Reshaping a minibinder for a ferritin-like diiron protein

The target is a ferritin-like diiron domain-containing protein from Planctomycetota, possibly one domain of it: MRRAITKQKLLEHLDQDLGRELQAILLYLWMRSIAFGIRGHELREILEPEIHAEIKHVEFLADKIIALGGVPSFNVPAWKRPTKLREMLEYALQIERDAVNAYTERVDEASELGETALQVKLEELITDETEHLELLQRLVKGVTPDM

The starting binder has 75 residues: GRRRILPIIVEDDEGEKFFLFIFRDGDELYVFLVEEDDEEELEFVFEFFGDRLGMTREEFEELKRRARELYRRQR

In silico complex, binder last:
Amino acid sequence: MRRAITKQKLLEHLDQDLGRELQAILLYLWMRSIAFGIRGHELREILEPEIHAEIKHVEFLADKIIALGGVPSFNVPAWKRPTKLREMLEYALQIERDAVNAYTERVDEASELGETALQVKLEELITDETEHLELLQRLVKGVTPDM
Amino acid sequence: GRRRILPIIVEDDEGEKFFLFIFRDGDELYVFLVEEDDEEELEFVFEFFGDRLGMTREEFEELKRRARELYRRQR
């Protein structure tokens, strides 16, 4: 039996989503900072639009939390700084999978509370994160296990 | 289209602390991830905000204090 969502719980969940977006940004910034040479140049070009997109998500979530009467904490889960490219990509892939799943749950929660505008925006975020996920899946397939 | 600066402290899983500054100026976006004790890189960030916003040293120290206060509240 699923429990009914409350506005306070929705705010807590959105705050967690905001922290996850920041975690992804930190990982992408780390990947960008340690990427060197020709391969590093290609990686940086792929990552820059992703960093910008994730920051727009942070801005939206922070503004929405405030609009709903909450206060964004900006609490970021502790993050890893892997040094191997494959580990970095797989970690990013897991963060993006978690984001898609979380926003899918948030859509249901927004719908239950009659937050129709939030529901529409969350569906747009799912689209963005799914595109990020698909990009990362392609990158992981192009990287050998020892990289 | 607003100017916003988000100054926070973030921590990796080994306990290393960083300032994360996210600065939006309309369509322009600048992001700085700087180890908390990297004085040279923090000075670069200060000079960037000085050039771009006319930020004084006192205002920059206030940004760092805000980041530290937010970090303390989470602990």

Three binder strands lie across target helices bearing Leu22, Leu26, Leu29, His52, Ile55, Glu59 and Asp63, and alongside a target loop running from Ser73 to Arg81. Every structure and every effect on binding here is a model's prediction, not a measurement. Each round changes the parent, the best design so far.

What happens when binder leucine 6 goes to phenylalanine and valine 31 to phenylalanine? Leu6, on the first strand, touches target Phe74, and Val31, on the third, touches target Leu29. The variant is predicted to bind far worse, with no reliable placement on the target. Either ring may be too bulky.

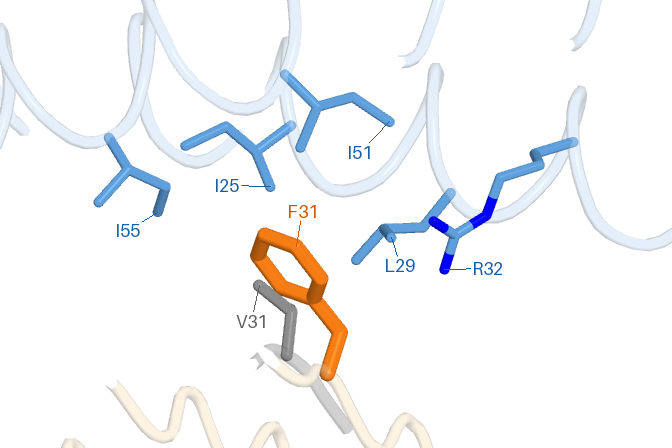
Valine 31 to phenylalanine near target Leu29 and Ile55, with the old side chain gray, the new one orange and target residues blue. Throughout, dashed lines are the polar contacts of just the one model drawn; only those that persist from model to model count as bonds in the text.

Is there room for changing valine 10 to tyrosine and aspartate 13 to tyrosine? Val10 rests on target Leu26 and Val76, while the loop residue Asp13 pairs backbones with target Trp79 and touches Lys80. The modelled interaction gets much weaker, and no dependable pose emerges. Crowding is plausible at either site.

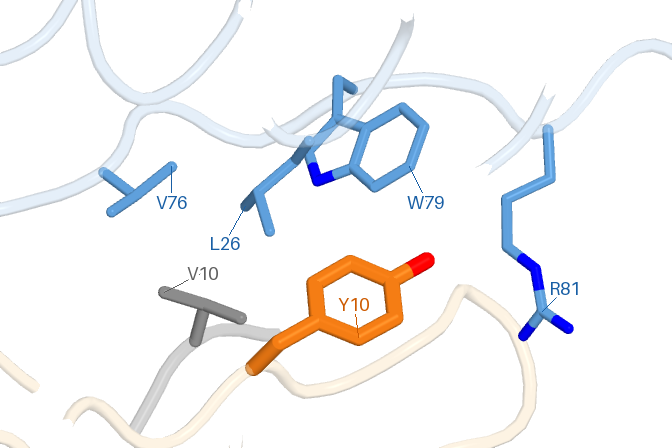
Valine 10 to tyrosine near target Leu26 and Val76.

How about aspartate 12 to glutamate with phenylalanine 18 to leucine? Both old residues lie against target Trp79; Asp12 also forms a salt bridge with target Arg81, which Phe18 touches. These changes are expected to reduce affinity sharply. The arrangement becomes uncertain, so contacts cannot explain why such conservative changes cost so much.

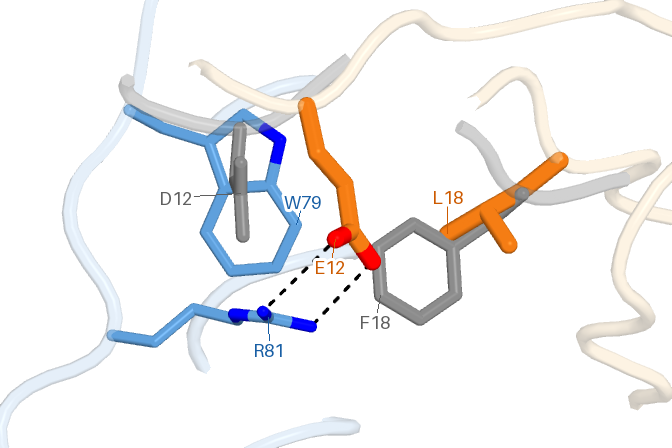
Aspartate 12 to glutamate and phenylalanine 18 to leucine beside target Trp79 and Arg81.

What follows from glutamate 16 to tryptophan and phenylalanine 18 to glutamine, both on the second strand? Glu16 only grazes target Arg81, while Phe18 sits against it and Trp79. This design is predicted to bind better and becomes the parent. Trp16 stays marginal, but Gln18 hydrogen-bonds to Trp79. Binder Glu11 now pairs backbones with Trp79, and binder Glu35 gains a salt bridge to Arg81. These polar links may explain the gain, though neither change is tested alone.

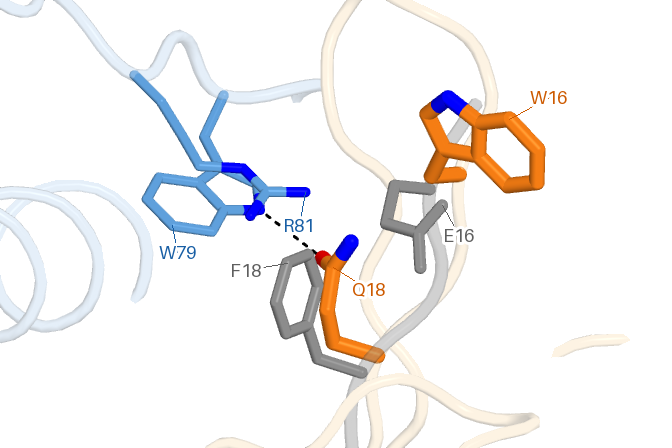
Phenylalanine 18 to glutamine and glutamate 16 to tryptophan beside target Trp79 and Arg81.

Can the binder take leucine 20 to methionine and leucine 70 to phenylalanine? Leu20, on the second strand, meets target Leu26, and Leu70, on the second helix, meets target Phe74. The pair scores far below the parent and yields no trustworthy pose. Both replacements remain hydrophobic, so shape may be the issue.

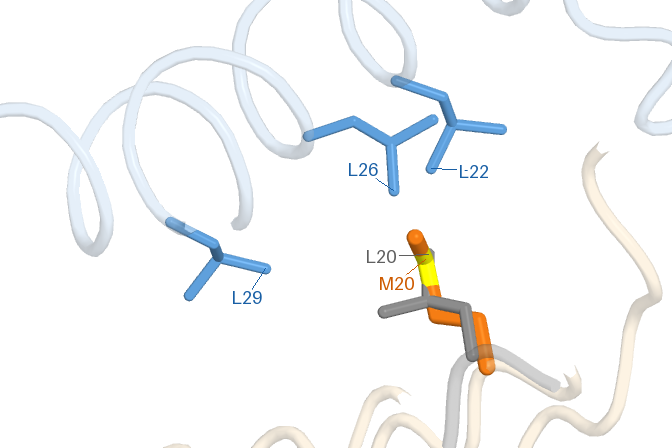
Leucine 20 to methionine near target Leu22, Leu26 and Leu29, with the variant laid onto the earlier pose.

What do leucine 6 to isoleucine and glutamate 11 to alanine do? Leu6 contacts target Phe74, and Glu11 holds target Trp79 through its backbone. They are expected to enhance affinity, and both are carried forward. Ile6 and Ala11 keep the same contacts, leaving the gain unexplained. Isoleucine does favor strands, and a backbone bond needs no long side chain.

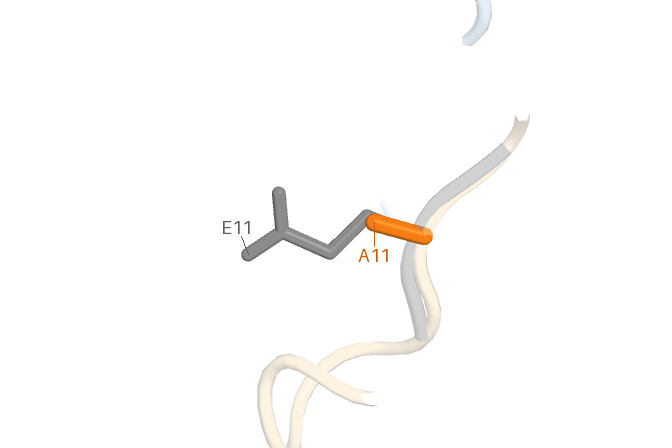
Glutamate 11 to alanine, with no target residue close enough to draw.

Next, what of proline 7 to alanine and glutamine 74 to asparagine? Pro7 has no lasting target contact. Gln74, on the second helix, hydrogen-bonds to the backbone of target Ser73 and Phe74 and touches Asn75. The modelled interaction gets stronger, making this the new parent. Asn74 keeps the Ser73 and Asn75 contacts but loses the Phe74 bond, and binder Arg4 now leans on target Glu59. Ala7 makes no steady contact either, but removing proline may make the first strand more regular.

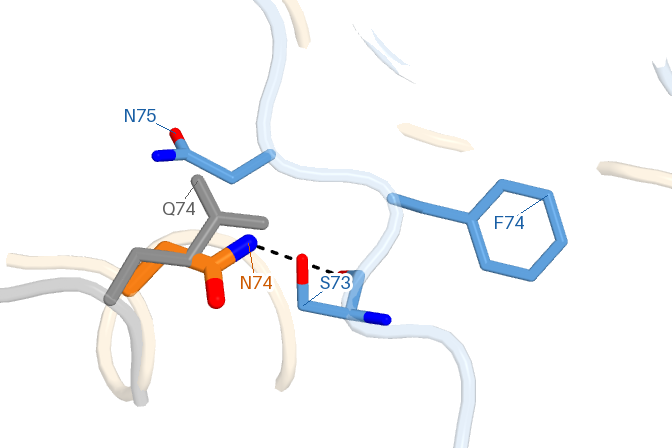
Glutamine 74 to asparagine beside target Ser73, Phe74 and Asn75.

Does it matter if arginine 4 goes to histidine and binder leucine 29 to isoleucine? Arg4 touches target Glu59 and forms a salt bridge with Asp63; Leu29, on the third strand, lies on target His52 and Ile55. Predicted binding is about the same, so the parent stays. His4 gives up the bridge and hydrogen-bonds to Glu59, perhaps compensating, while Ile29 preserves the packing.

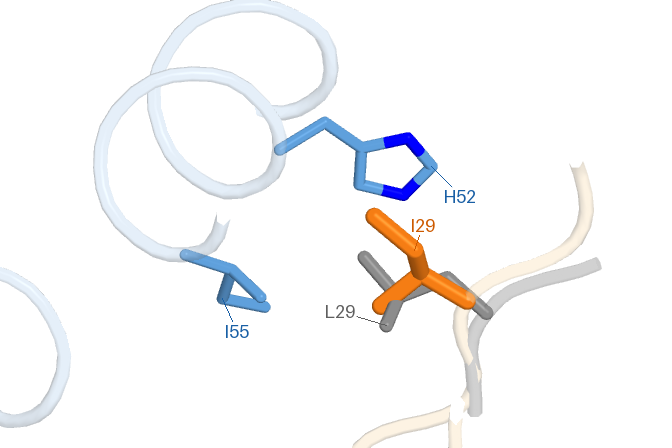
Binder leucine 29 to isoleucine against target His52 and Ile55.

What comes of aspartate 12 to alanine and aspartate 13 to serine? Asp12 bridges to target Arg81, and Asp13 pairs backbones with target Trp79 and touches Lys80. The result scores far below the parent. Both new residues hydrogen-bond to Trp79, but that bridge disappears, as do the bonds from binder Ala11 and Gln18 to Trp79. Removing two negative charges beside a positive loop probably loosens this edge.

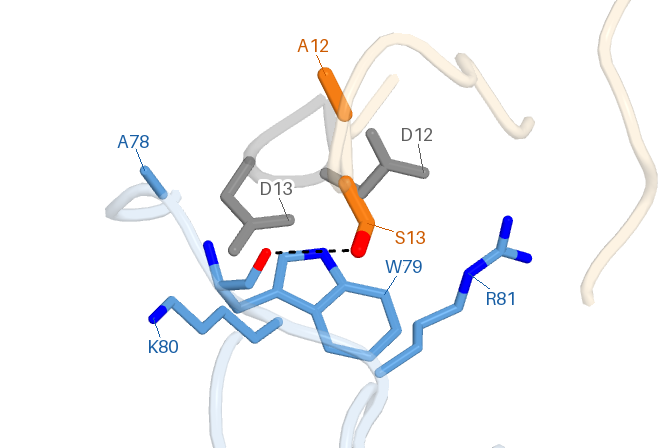
Aspartate 13 to serine and aspartate 12 to alanine along target Trp79, Lys80 and Arg81.

How does the design respond to binder leucine 29 to arginine and glutamate 35 to alanine? Leu29 covers target His52 and Ile55, and Glu35 pairs with target Arg81. The changes are predicted to impair binding severely. Arg29 gains a salt bridge to target Glu59 but leaves His52 and comes close to the positive Lys56. Ala35 loses its bridge, and binder Ala11 and Gln18 lose their Trp79 bonds. Either change could be responsible.

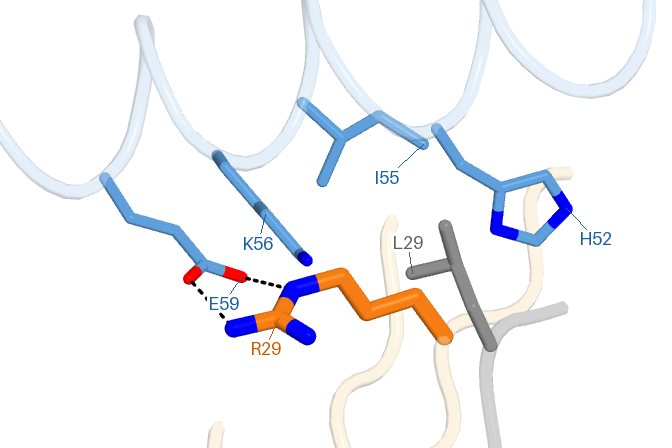
Binder leucine 29 to arginine among target His52, Ile55, Lys56 and Glu59.

What if leucine 29 to arginine comes with aspartate 13 to serine instead? The old residues touch the target's His52 and Ile55, and its Trp79 and Lys80, respectively. Expected affinity drops steeply. Ser13 keeps the backbone pairing but not the Lys80 contact. Arg29 again bridges to Glu59, while binder Arg4 and Arg24 stop packing there, suggesting competition for one glutamate.

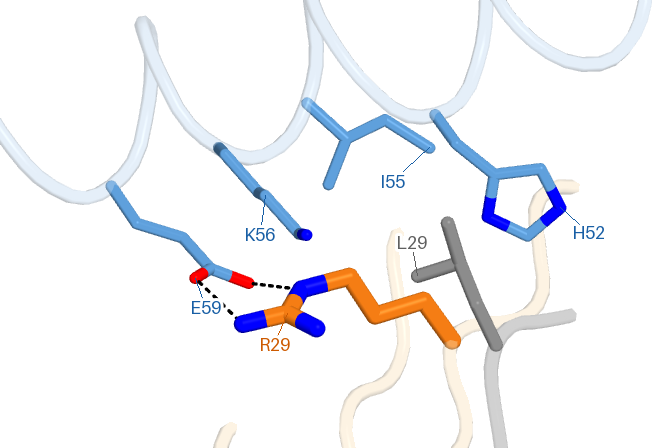
Binder leucine 29 to arginine near target Lys56 and Glu59.

And with aspartate 12 to alanine accompanying leucine 29 to arginine? Asp12 supplies a bridge to target Arg81, and binder Leu29 the packing on target His52 and Ile55. This variant is predicted to bind much worse. Ala12 touches Trp79 and Arg81 without a charge to pair, and Arg29 again sits near Lys56. Lost attraction and added repulsion may both contribute.

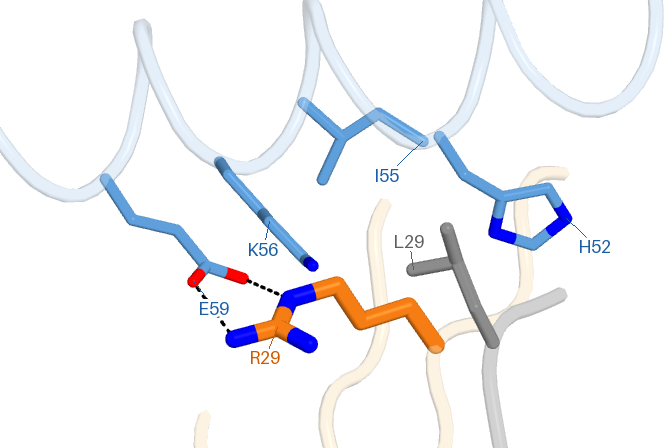
Binder leucine 29 to arginine beside target Ile55, Lys56 and Glu59.

Where does glutamine 18 to phenylalanine, together with leucine 29 to arginine, lead? Gln18 hydrogen-bonds to target Trp79, and binder Leu29 contacts target His52 and Ile55. The modelled interaction gets far weaker. Phe18 returns to Trp79 and Arg81, binder Glu35 loses its bridge, and Arg29 pairs with Glu59 close to Lys56. Arginine here is never tested alone, but its poor showing with every partner suggests that it suits this spot badly.

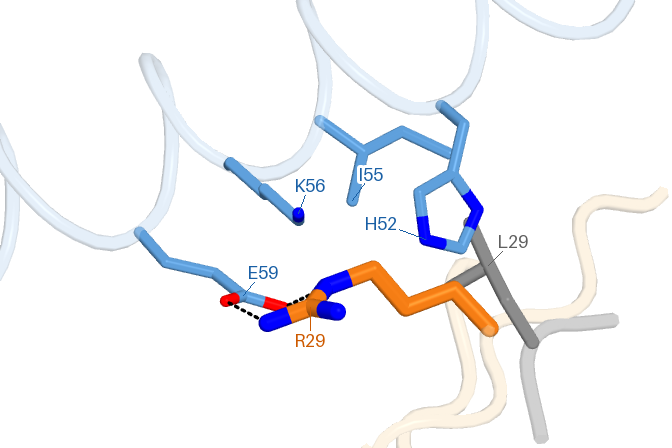
Binder leucine 29 to arginine facing target His52, Ile55, Lys56 and Glu59.

What is the effect of aspartate 13 to serine and valine 31 to alanine? Asp13 holds target Trp79 and Lys80, and Val31 touches target Leu29. The design scores well below the parent. Ser13 only brushes the target loop, and binder Gln18 stops packing on Trp79. Ala31 still reaches target Leu29, though its smaller side chain may leave a gap.

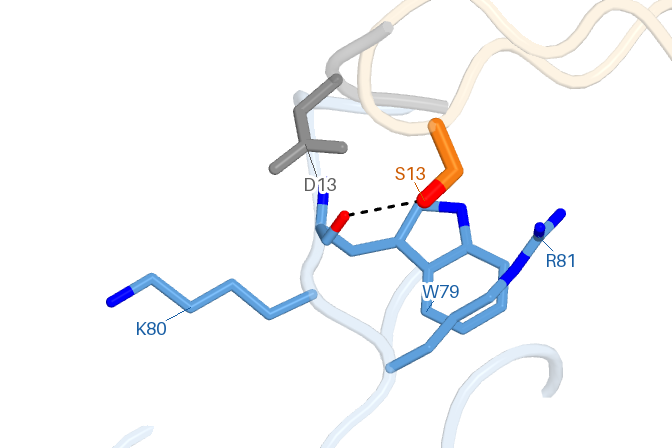
Aspartate 13 to serine near target Trp79, Lys80 and Arg81, with the old binder laid onto the new pose.

How do leucine 20 to tyrosine and leucine 33 to isoleucine fare? Both leucines contact target Leu26, and Leu33, on the third strand, also reaches target Leu29 and Trp79. Binding is predicted to be much worse, with no convincing pose. This hydrophobic patch may require leucine's particular shape.

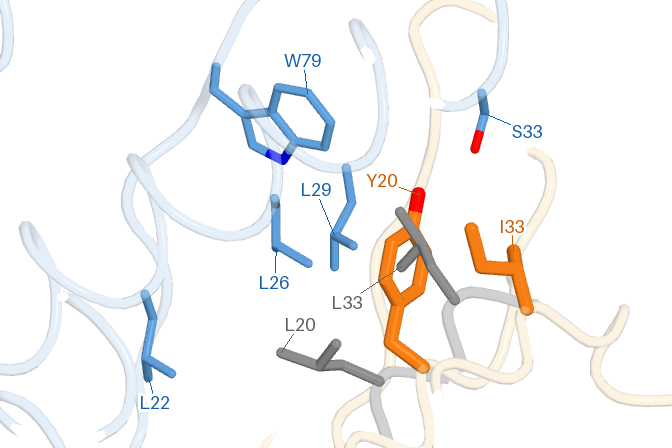
Leucine 20 to tyrosine and leucine 33 to isoleucine near target Leu26, Leu29 and Trp79.

What about aspartate 13 to asparagine with leucine 70 to phenylalanine? Asp13 adjoins target Trp79 and Lys80, and Leu70 rests on target Phe74. The pair is expected to reduce affinity greatly, and the binder's position becomes unclear. The lost charge, the added bulk or both could matter.

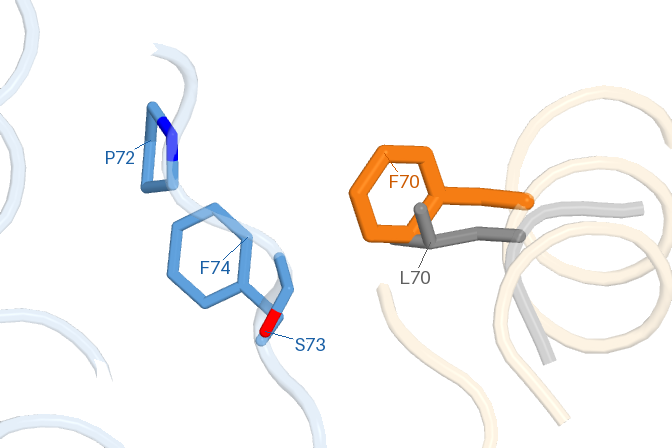
Leucine 70 to phenylalanine near target Pro72, Ser73 and Phe74.

What results from leucine 20 to phenylalanine and leucine 33 to phenylalanine? These leucines share target Leu26, with Leu33 also on target Leu29 and Trp79. The variant scores far below the parent and has no reliable pose. As with the other replacements here, a poor fit in closely packed space is plausible.

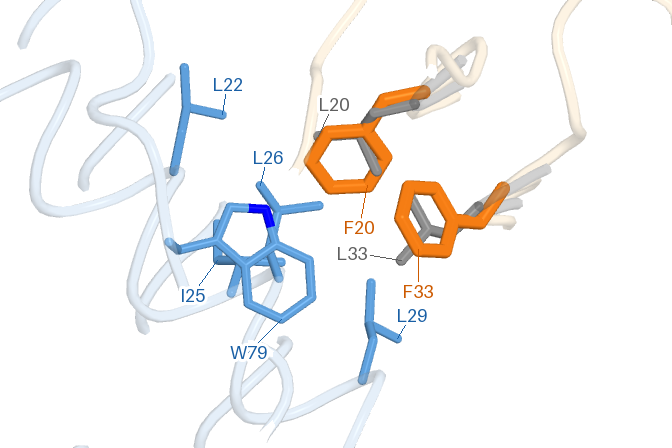
Leucine 20 to phenylalanine and leucine 33 to phenylalanine near target Leu26, Leu29 and Trp79.

The best design carries Ile6, Ala7, Ala11, Trp16, Gln18 and Asn74, and is predicted with a confident interface to bind far better than the start: GRRRIIAIIVADDEGWKQFLFIFRDGDELYVFLVEEDDEEELEFVFEFFGDRLGMTREEFEELKRRARELYRRNR

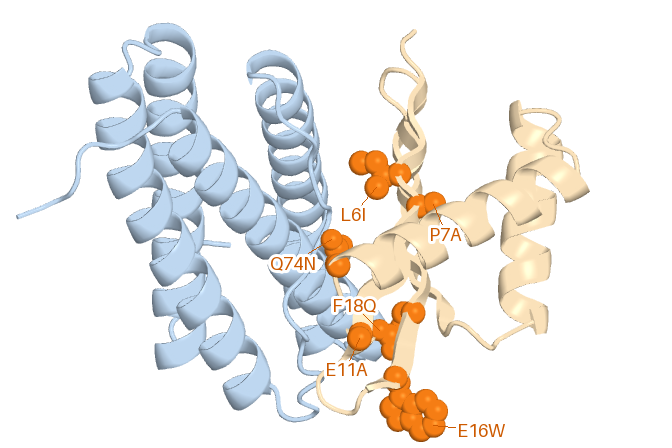
The final complex, with the target pale blue, the binder pale orange and side chains that differ from the start as orange spheres.

Against this target, the predictions favor a closely fitted aliphatic surface. Binder Ile6, Ile8 and Leu70 meet target Phe74; Val10, Leu20 and Leu33 meet target Leu26; Val31 meets target Leu29; and Ile22 and leucine or isoleucine at 29 meet target Ile55. Along the target loop, they favor backbone pairing with Trp79 from binder positions 11 and 13, a hydrogen-bonding Gln18, and acidic residues at 12, 13 and 35 near Lys80 and Arg81. Binder Arg4 and Arg24 complement target Asp63 and Glu59, though histidine appears tolerable at 4, and binder Asn74 bonds to the backbone of target Ser73.

The predictions disfavor aromatic rings at binder positions 6, 10, 20, 31, 33 and 70, arginine at 29, and removal of the acids facing the loop. Since all changes come in pairs, these preferences are inferences about each position.